Antibody substitutions against a bacterial monooxygenase

The target is a bacterial antibiotic biosynthesis monooxygenase, possibly one domain of the full protein. The site is a largely helical surface, flanked by loop and strand residues, that mixes hydrophobic side chains with several aspartates and a lysine.

Target sequence: MSKTALYVRLEAKPEKAKEVEEFLKNALPLVLAESETITWYALKFTDTAFGIFDSFSSEDGRNSHLKGKVADALFAVADDLLAEQPVIIPVDLLASKIGAESEVAGAQSVNTKKYGLRFIDGL

Starting antibody Fv: VH: QVQLVQSGAEVKKPGSSVKVSCKASGGTFTDHLVHWVRQAPGQGLEWIGRILAKYGTTNYNQKFKGRATITADKSTSTAYMELSSLRSEDTAVYYCARSSERSVRSIAYWGQGTLVTVSS VL: QIQLTQSPSSLSASVGDRVTITCSASSSIFFMYWYQQKPGKAPKAWIYYTDDLASGVPSRFSGSGSGTDYTLTISSLQPEDFATYYCQQSDEYPLTFGGGTKVEIK

Modelled complex:
Amino acid sequence: MSKTALYVRLEAKPEKAKEVEEFLKNALPLVLAESETITWYALKFTDTAFGIFDSFSSEDGRNSHLKGKVADALFAVADDLLAEQPVIIPVDLLASKIGAESEVAGAQSVNTKKYGLRFIDGL
Amino acid sequence: QVQLVQSGAEVKKPGSSVKVSCKASGGTFTDHLVHWVRQAPGQGLEWIGRILAKYGTTNYNQKFKGRATITADKSTSTAYMELSSLRSEDTAVYYCARSSERSVRSIAYWGQGTLVTVSS
Amino acid sequence: QIQLTQSPSSLSASVGDRVTITCSASSSIFFMYWYQQKPGKAPKAWIYYTDDLASGVPSRFSGSGSGTDYTLTISSLQPEDFATYYCQQSDEYPLTFGGGTKVEIK
């Protein structure tokens, strides 16, 4: 299993918390295009505290993510949306478990991944 | 072709202010960071701050907070940097610079520079 | 804020020499950016993301490093490489530059 991961902490300005939440939801299609990003979780801790945890197949995969469109978009809008600079921490995974997702019967609903979020237009 | 054209050189007395302009052409303006960087004679590069014109949001090097004001006019694709309470140590070439097309975290396009000389 | 220390501050070398410039960050960063500046001219973007050459940069230039220690290398120095090179970080505000390394051709 990959030992390469990132933890990101995002503290929103109170009046911008909804926009941070939407930014995170709208990032998913960009992340799904990243073949070396293995897991990606957008997290909400409180009304204003958010985070990201993600893991990668290699350090090259992590670097590709850090060069990617999500990271660029965050850098461009952080001063407008966040109360403080993002905290981005490389982490070593000490242990992990990924369960199997149950598949729903009905091929049409199970056979397609749905991208319900819009792509974030580039910066 | 992205181009940044700055206003001309200025000679100022201590205690006065200067406002340098930076007109962008050949690309989009409002969706990119515009940085201001200065270089004193024979010295290295010093970041002053930047603006994202789309939202008018700024970030300043704390060294210049209270003296530097960065603004932008979207209708003319022009950024401005005003530095007040000038001292001789502010003598420098002042550059505006825009982020790259591939990454907002890198600076790709630089203006020609504006020499500001502060002498008593 | 993140301080960048470049070494050496200046160097003289002959055409054909291998030249290495170092940049050390006061804390770990993900990527280093490099600029070339010739006298009387604005800086030019030279290397992105530690090791990606900007358009038009000759292949004799390379970048490497991780964490706090980064390098720019010129494998075979040419007369047109006379310039000052600056490193820069964008991991956090304020953006900071190294003090520069002046490369002089003997």

All structures and binding effects described here come from computational prediction, and none has been measured. Antibody residues carry H: for the heavy chain or L: for the light chain, while target residues have no prefix. Numbering is sequential along each chain.

The first candidate, L:p.Phe31Val, is expected to hurt badly relative to the starting design. In CDR-L1, L:Phe31 lies against Asn63, Leu66 and Lys67, whereas the valine variant cannot be placed reliably on the target. A short, branched side chain probably cannot cover the surface that the ring does.

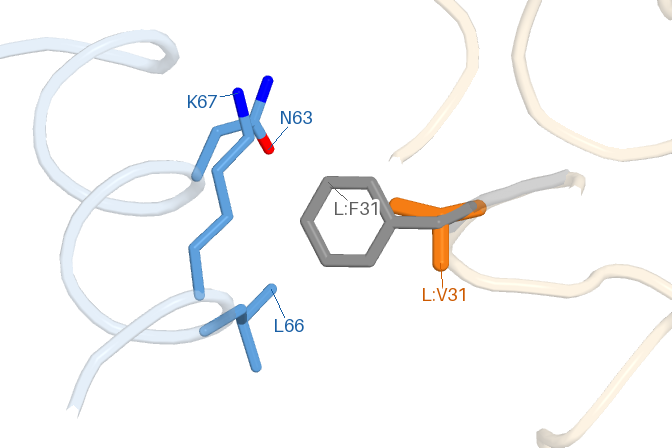
L:p.Phe31Val is overlaid on the earlier pose, with the old side chain gray, the new one orange, and target Asn63, Leu66 and Lys67 blue. Here and below, any dashes link polar atoms that lie close in one sampled model; only those that persist from model to model count as bonds in the text.

Combining L:p.Asp52Trp + L:p.Tyr93Trp is also expected to hurt greatly. L:Asp52 in CDR-L2 forms a salt bridge with Lys67, while L:Tyr93 in CDR-L3 rests on Phe75 and Gln85 and hydrogen-bonds to Gln85 through its backbone. The variant has no dependable pose. Lost charge pairing or added bulk could be responsible, but the two substitutions cannot be judged separately.

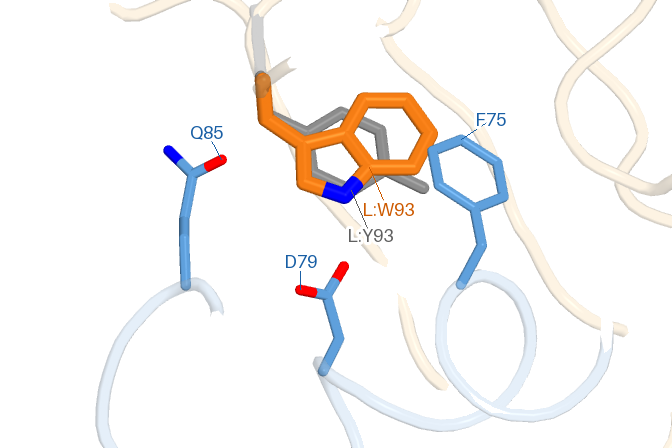
L:p.Tyr93Trp is overlaid on the earlier pose beside Phe75, Asp79 and Gln85.

In CDR-H3, H:p.Ser103Phe is expected to hurt severely. The serine hydrogen-bonds to Asp72, and with phenylalanine the modelled complex becomes uncertain. A large nonpolar ring is plausibly a poor replacement for a small polar group beside a carboxylate.

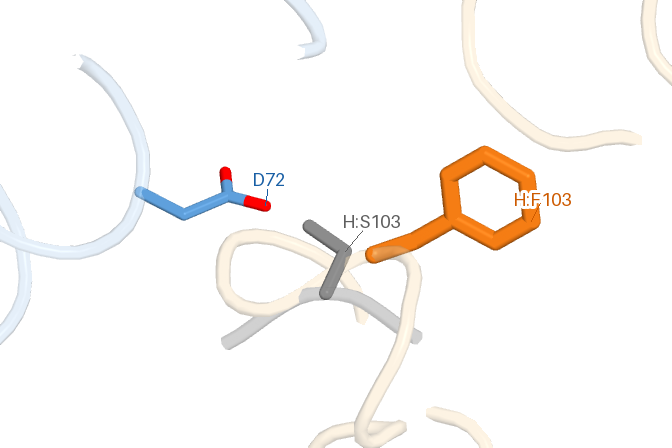
H:p.Ser103Phe is shown with Asp72.

The candidate L:p.Glu92Ile is expected to help, and it replaces the start as the best design so far. Both side chains at this CDR-L3 position only graze Gln85. Elsewhere, H:Val104 gains a backbone hydrogen bond to Asp72 and H:Arg105 settles against Ala71. Removing a negative charge near an acidic site may contribute, although the local contacts do not explain the gain.

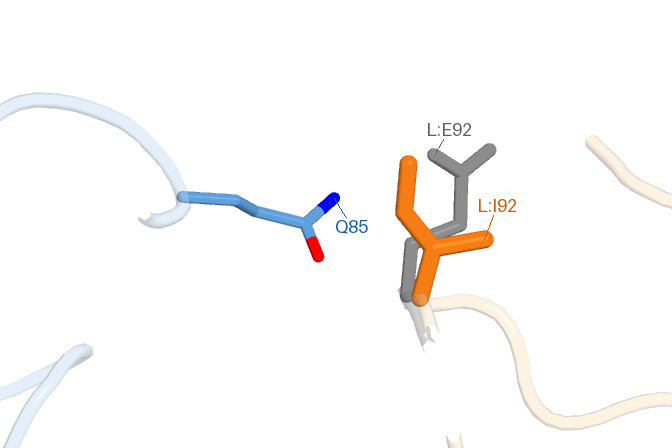
L:p.Glu92Ile is shown with Gln85.

On this new background, H:p.Arg102Leu is expected to make little difference. Arginine and leucine alike make only glancing contact with Asp72, which suggests that the charge at this CDR-H3 position does little work at the interface. The arginine stays.

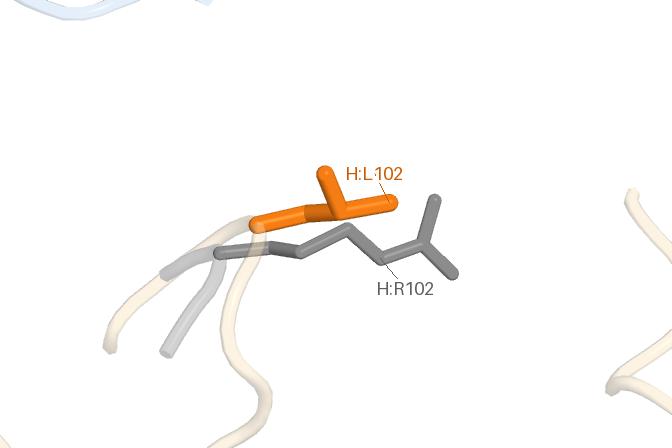
H:p.Arg102Leu is shown with no target residue near enough to draw.

With L:p.Phe31Trp, the change is expected to hurt considerably. Phenylalanine fits against Asn63, Leu66 and Lys67, but tryptophan yields no trustworthy pose. Since both a smaller residue and a larger aromatic one fare poorly, this position seems to depend on size and shape as well as hydrophobicity.

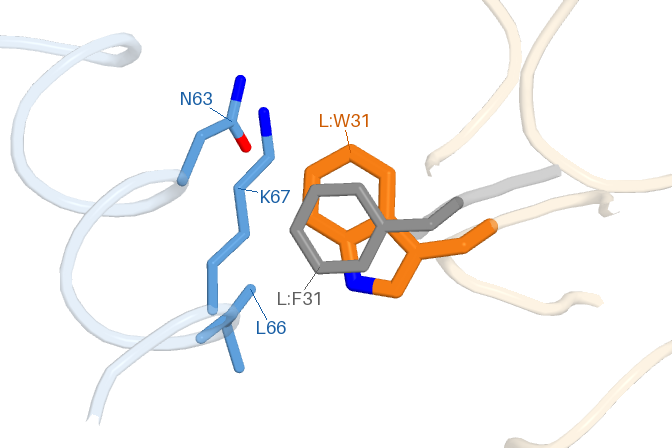
L:p.Phe31Trp is shown with Asn63, Leu66 and Lys67.

The CDR-L2 substitution L:p.Tyr49Gln is expected to be roughly neutral and is not kept. Glutamine leans on Lys67 as tyrosine does, so this contact apparently does not require a ring.

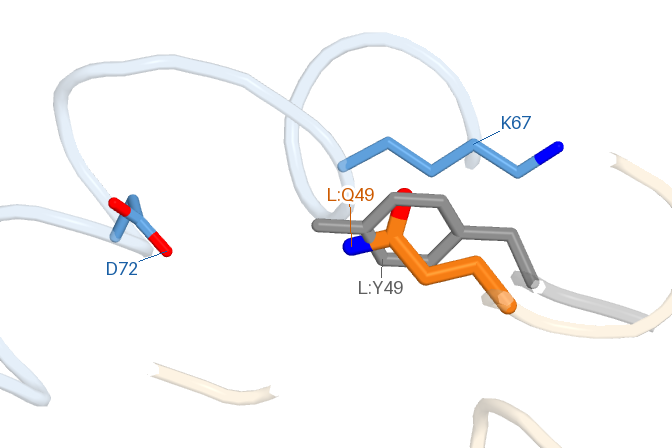
L:p.Tyr49Gln is shown with Lys67 and Asp72.

Next, L:p.Tyr93Arg is expected to help greatly, and it joins L:Ile92 in the best design so far. Arginine gives up the tyrosine's contact with Phe75, keeps both the packing and the backbone hydrogen bond with Gln85, and adds a salt bridge to Asp79. H:Thr57 also gains contact with Asp79 and a hydrogen bond to Asp80, while H:Asn59 loses its hydrogen bond to Asp79 and H:Arg105 its contact with Ala71. Asp79 already pairs with H:Arg50, and a second positive charge at this acidic patch probably outweighs the losses.

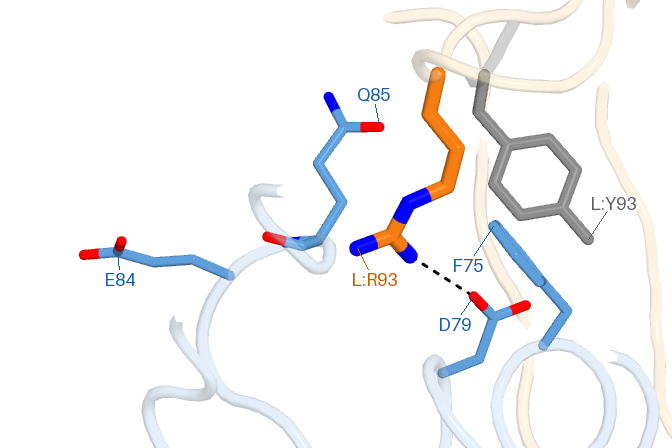
L:p.Tyr93Arg is shown with Phe75, Asp79, Glu84 and Gln85.

Little change is expected from H:p.Val104Glu, so valine is retained. Either residue at this CDR-H3 position touches Asp72, Phe75 and Ala76 and makes a backbone hydrogen bond to Asp72. Glutamate puts a like charge near Asp72, while H:Leu33, H:Arg50 and L:Ser90 pick up contacts with Phe75. The repulsion and the extra packing may cancel.

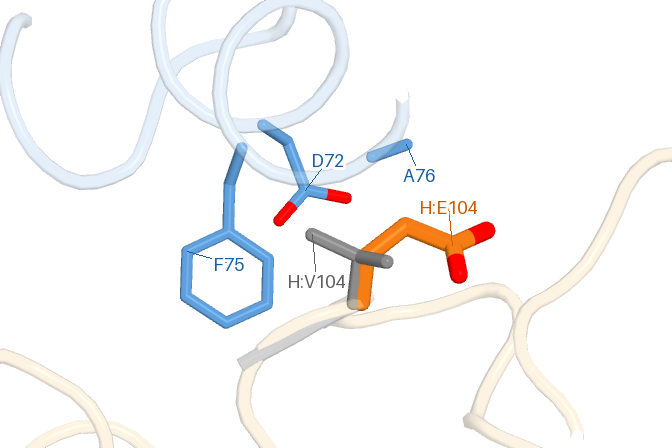
H:p.Val104Glu is shown with Asp72, Phe75 and Ala76.

The candidate H:p.Arg102Lys is expected neither to help nor to hurt, and it is set aside. Lysine, like arginine, merely brushes Asp72. Together with the leucine result, this points to a tolerant position at the edge of the interface.

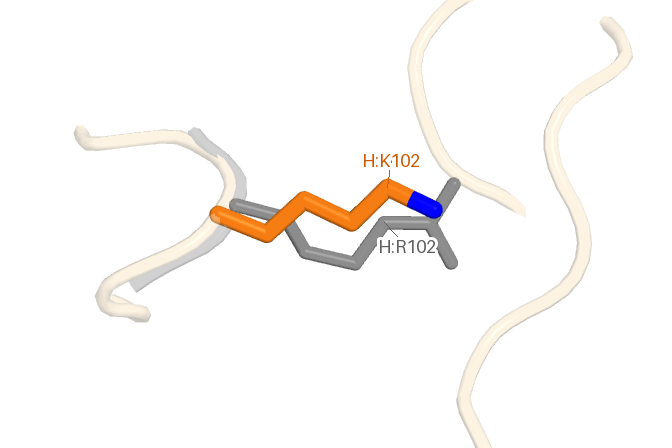
H:p.Arg102Lys is shown with no target residue within drawing range.

Together, H:p.Arg105Leu + L:p.Tyr49Asp are expected to hurt a great deal. H:Arg105 in CDR-H3 forms a salt bridge with Asp72, hydrogen-bonds to the Leu66 backbone and lies against Phe75, while L:Tyr49 touches Lys67. No reliable complex emerges for the variant. Leucine cannot reproduce the arginine's polar interactions, which is a plausible cause. However, tolerance of glutamine at L:49 does not establish tolerance of aspartate, so either substitution could be at fault.

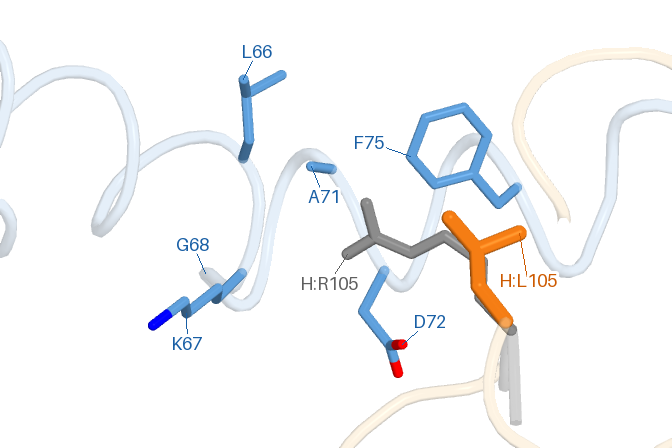
H:p.Arg105Leu is shown with Leu66, Lys67, Gly68, Ala71, Asp72 and Phe75.

In CDR-H2, H:p.Thr57Asn is expected to hurt. Asparagine preserves the hydrogen bond and packing with Asp80 but loses the threonine's contact with Asp79. The branched shape of threonine may be better suited to meeting both aspartates at once.

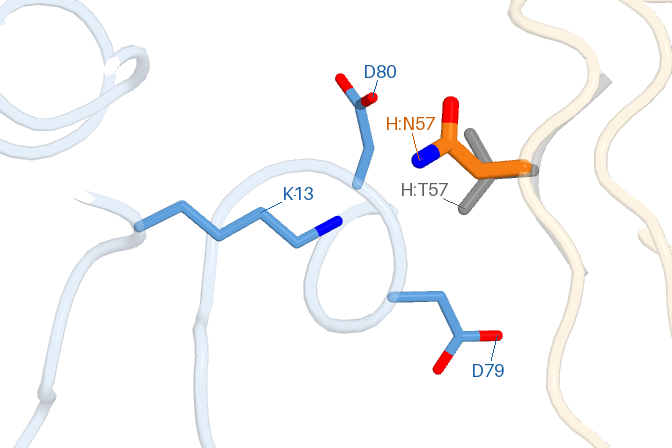
H:p.Thr57Asn is shown with Lys13, Asp79 and Asp80.

The pair H:p.Leu33Phe + H:p.Ser106Ile is expected to help, and both enter the best design so far. H:Leu33 in CDR-H1 touches Phe75 in the starting design but has no consistent target contact by this stage, whereas phenylalanine reaches Ala76. At H:106 in CDR-H3, neither residue engages the target steadily, and nearby H:Val104 loses its packing against Asp72. The ring may fill a gap and the isoleucine may support the loop, but neither is tested alone, so the gain belongs to the pair.

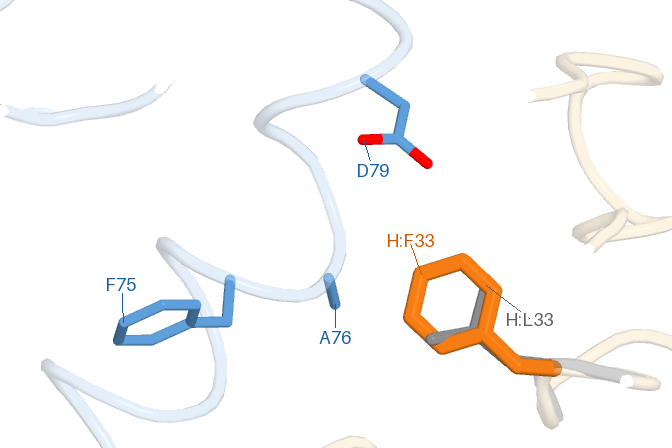
H:p.Leu33Phe is shown with Phe75, Ala76 and Asp79, with the old binder overlaid on the new pose.

No appreciable effect is expected from H:p.Asn59His + L:p.Ile92Leu, and neither is adopted. In CDR-H2, histidine only skims Asp79 where asparagine sits against it, while leucine at L:92 meets Gln85 more fully than isoleucine does. These shifts may offset each other, or both may matter little.

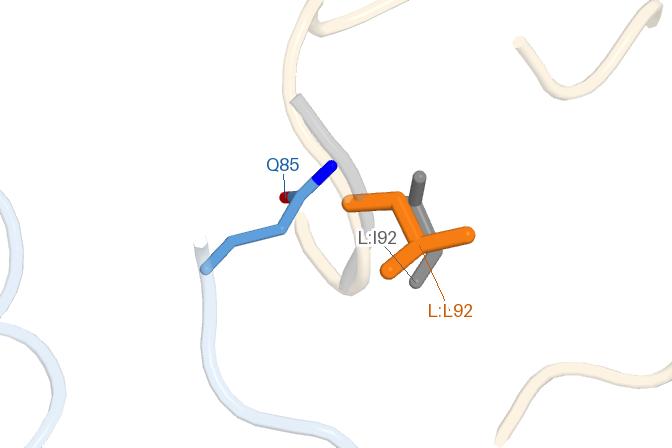
L:p.Ile92Leu is shown with Gln85.

The best design overall carries H:p.Leu33Phe + H:p.Ser106Ile + L:p.Glu92Ile + L:p.Tyr93Arg and is predicted to bind far better than the start.

Its sequence: VH: QVQLVQSGAEVKKPGSSVKVSCKASGGTFTDHFVHWVRQAPGQGLEWIGRILAKYGTTNYNQKFKGRATITADKSTSTAYMELSSLRSEDTAVYYCARSSERSVRIIAYWGQGTLVTVSS VL: QIQLTQSPSSLSASVGDRVTITCSASSSIFFMYWYQQKPGKAPKAWIYYTDDLASGVPSRFSGSGSGTDYTLTISSLQPEDFATYYCQQSDIRPLTFGGGTKVEIK

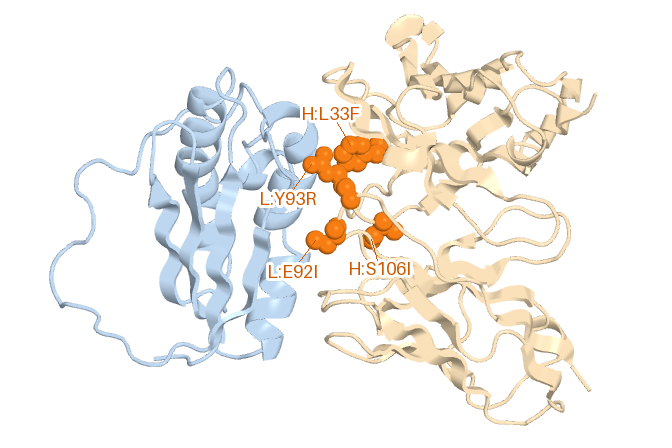
The whole final complex is shown with the target pale blue, the binder pale orange, and side chains that differ from the start as orange spheres.

For this target, the predictions favor a binder that complements the site's charges: arginines at H:50 and L:93 for Asp79, arginine at H:105 for Asp72, and aspartate at L:52 for Lys67. Of these, only L:Arg93 is supported by an isolated substitution. Small hydroxyl-bearing residues complete the polar network, with serine at H:103 facing Asp72 and threonine at H:57 spanning Asp79 and Asp80.

The predictions also favor well-fitted rings. L:Phe31 covers Leu66 and Lys67, while the unvaried L:Phe30 meets Leu6, Leu66, Ile88 and Pro90, and the unvaried H:Tyr55 meets Val77 and Asp80. Phenylalanine at H:33 is favored in combination with isoleucine at H:106, and an aliphatic residue is preferred to glutamate at L:92. There appears to be some latitude at H:102, H:104 and L:49. The changes predicted to be worth avoiding are valine or tryptophan at L:31, a bulky ring at H:103, asparagine at H:57, and the paired substitutions that remove the salt-bridge partners of Lys67 or Asp72.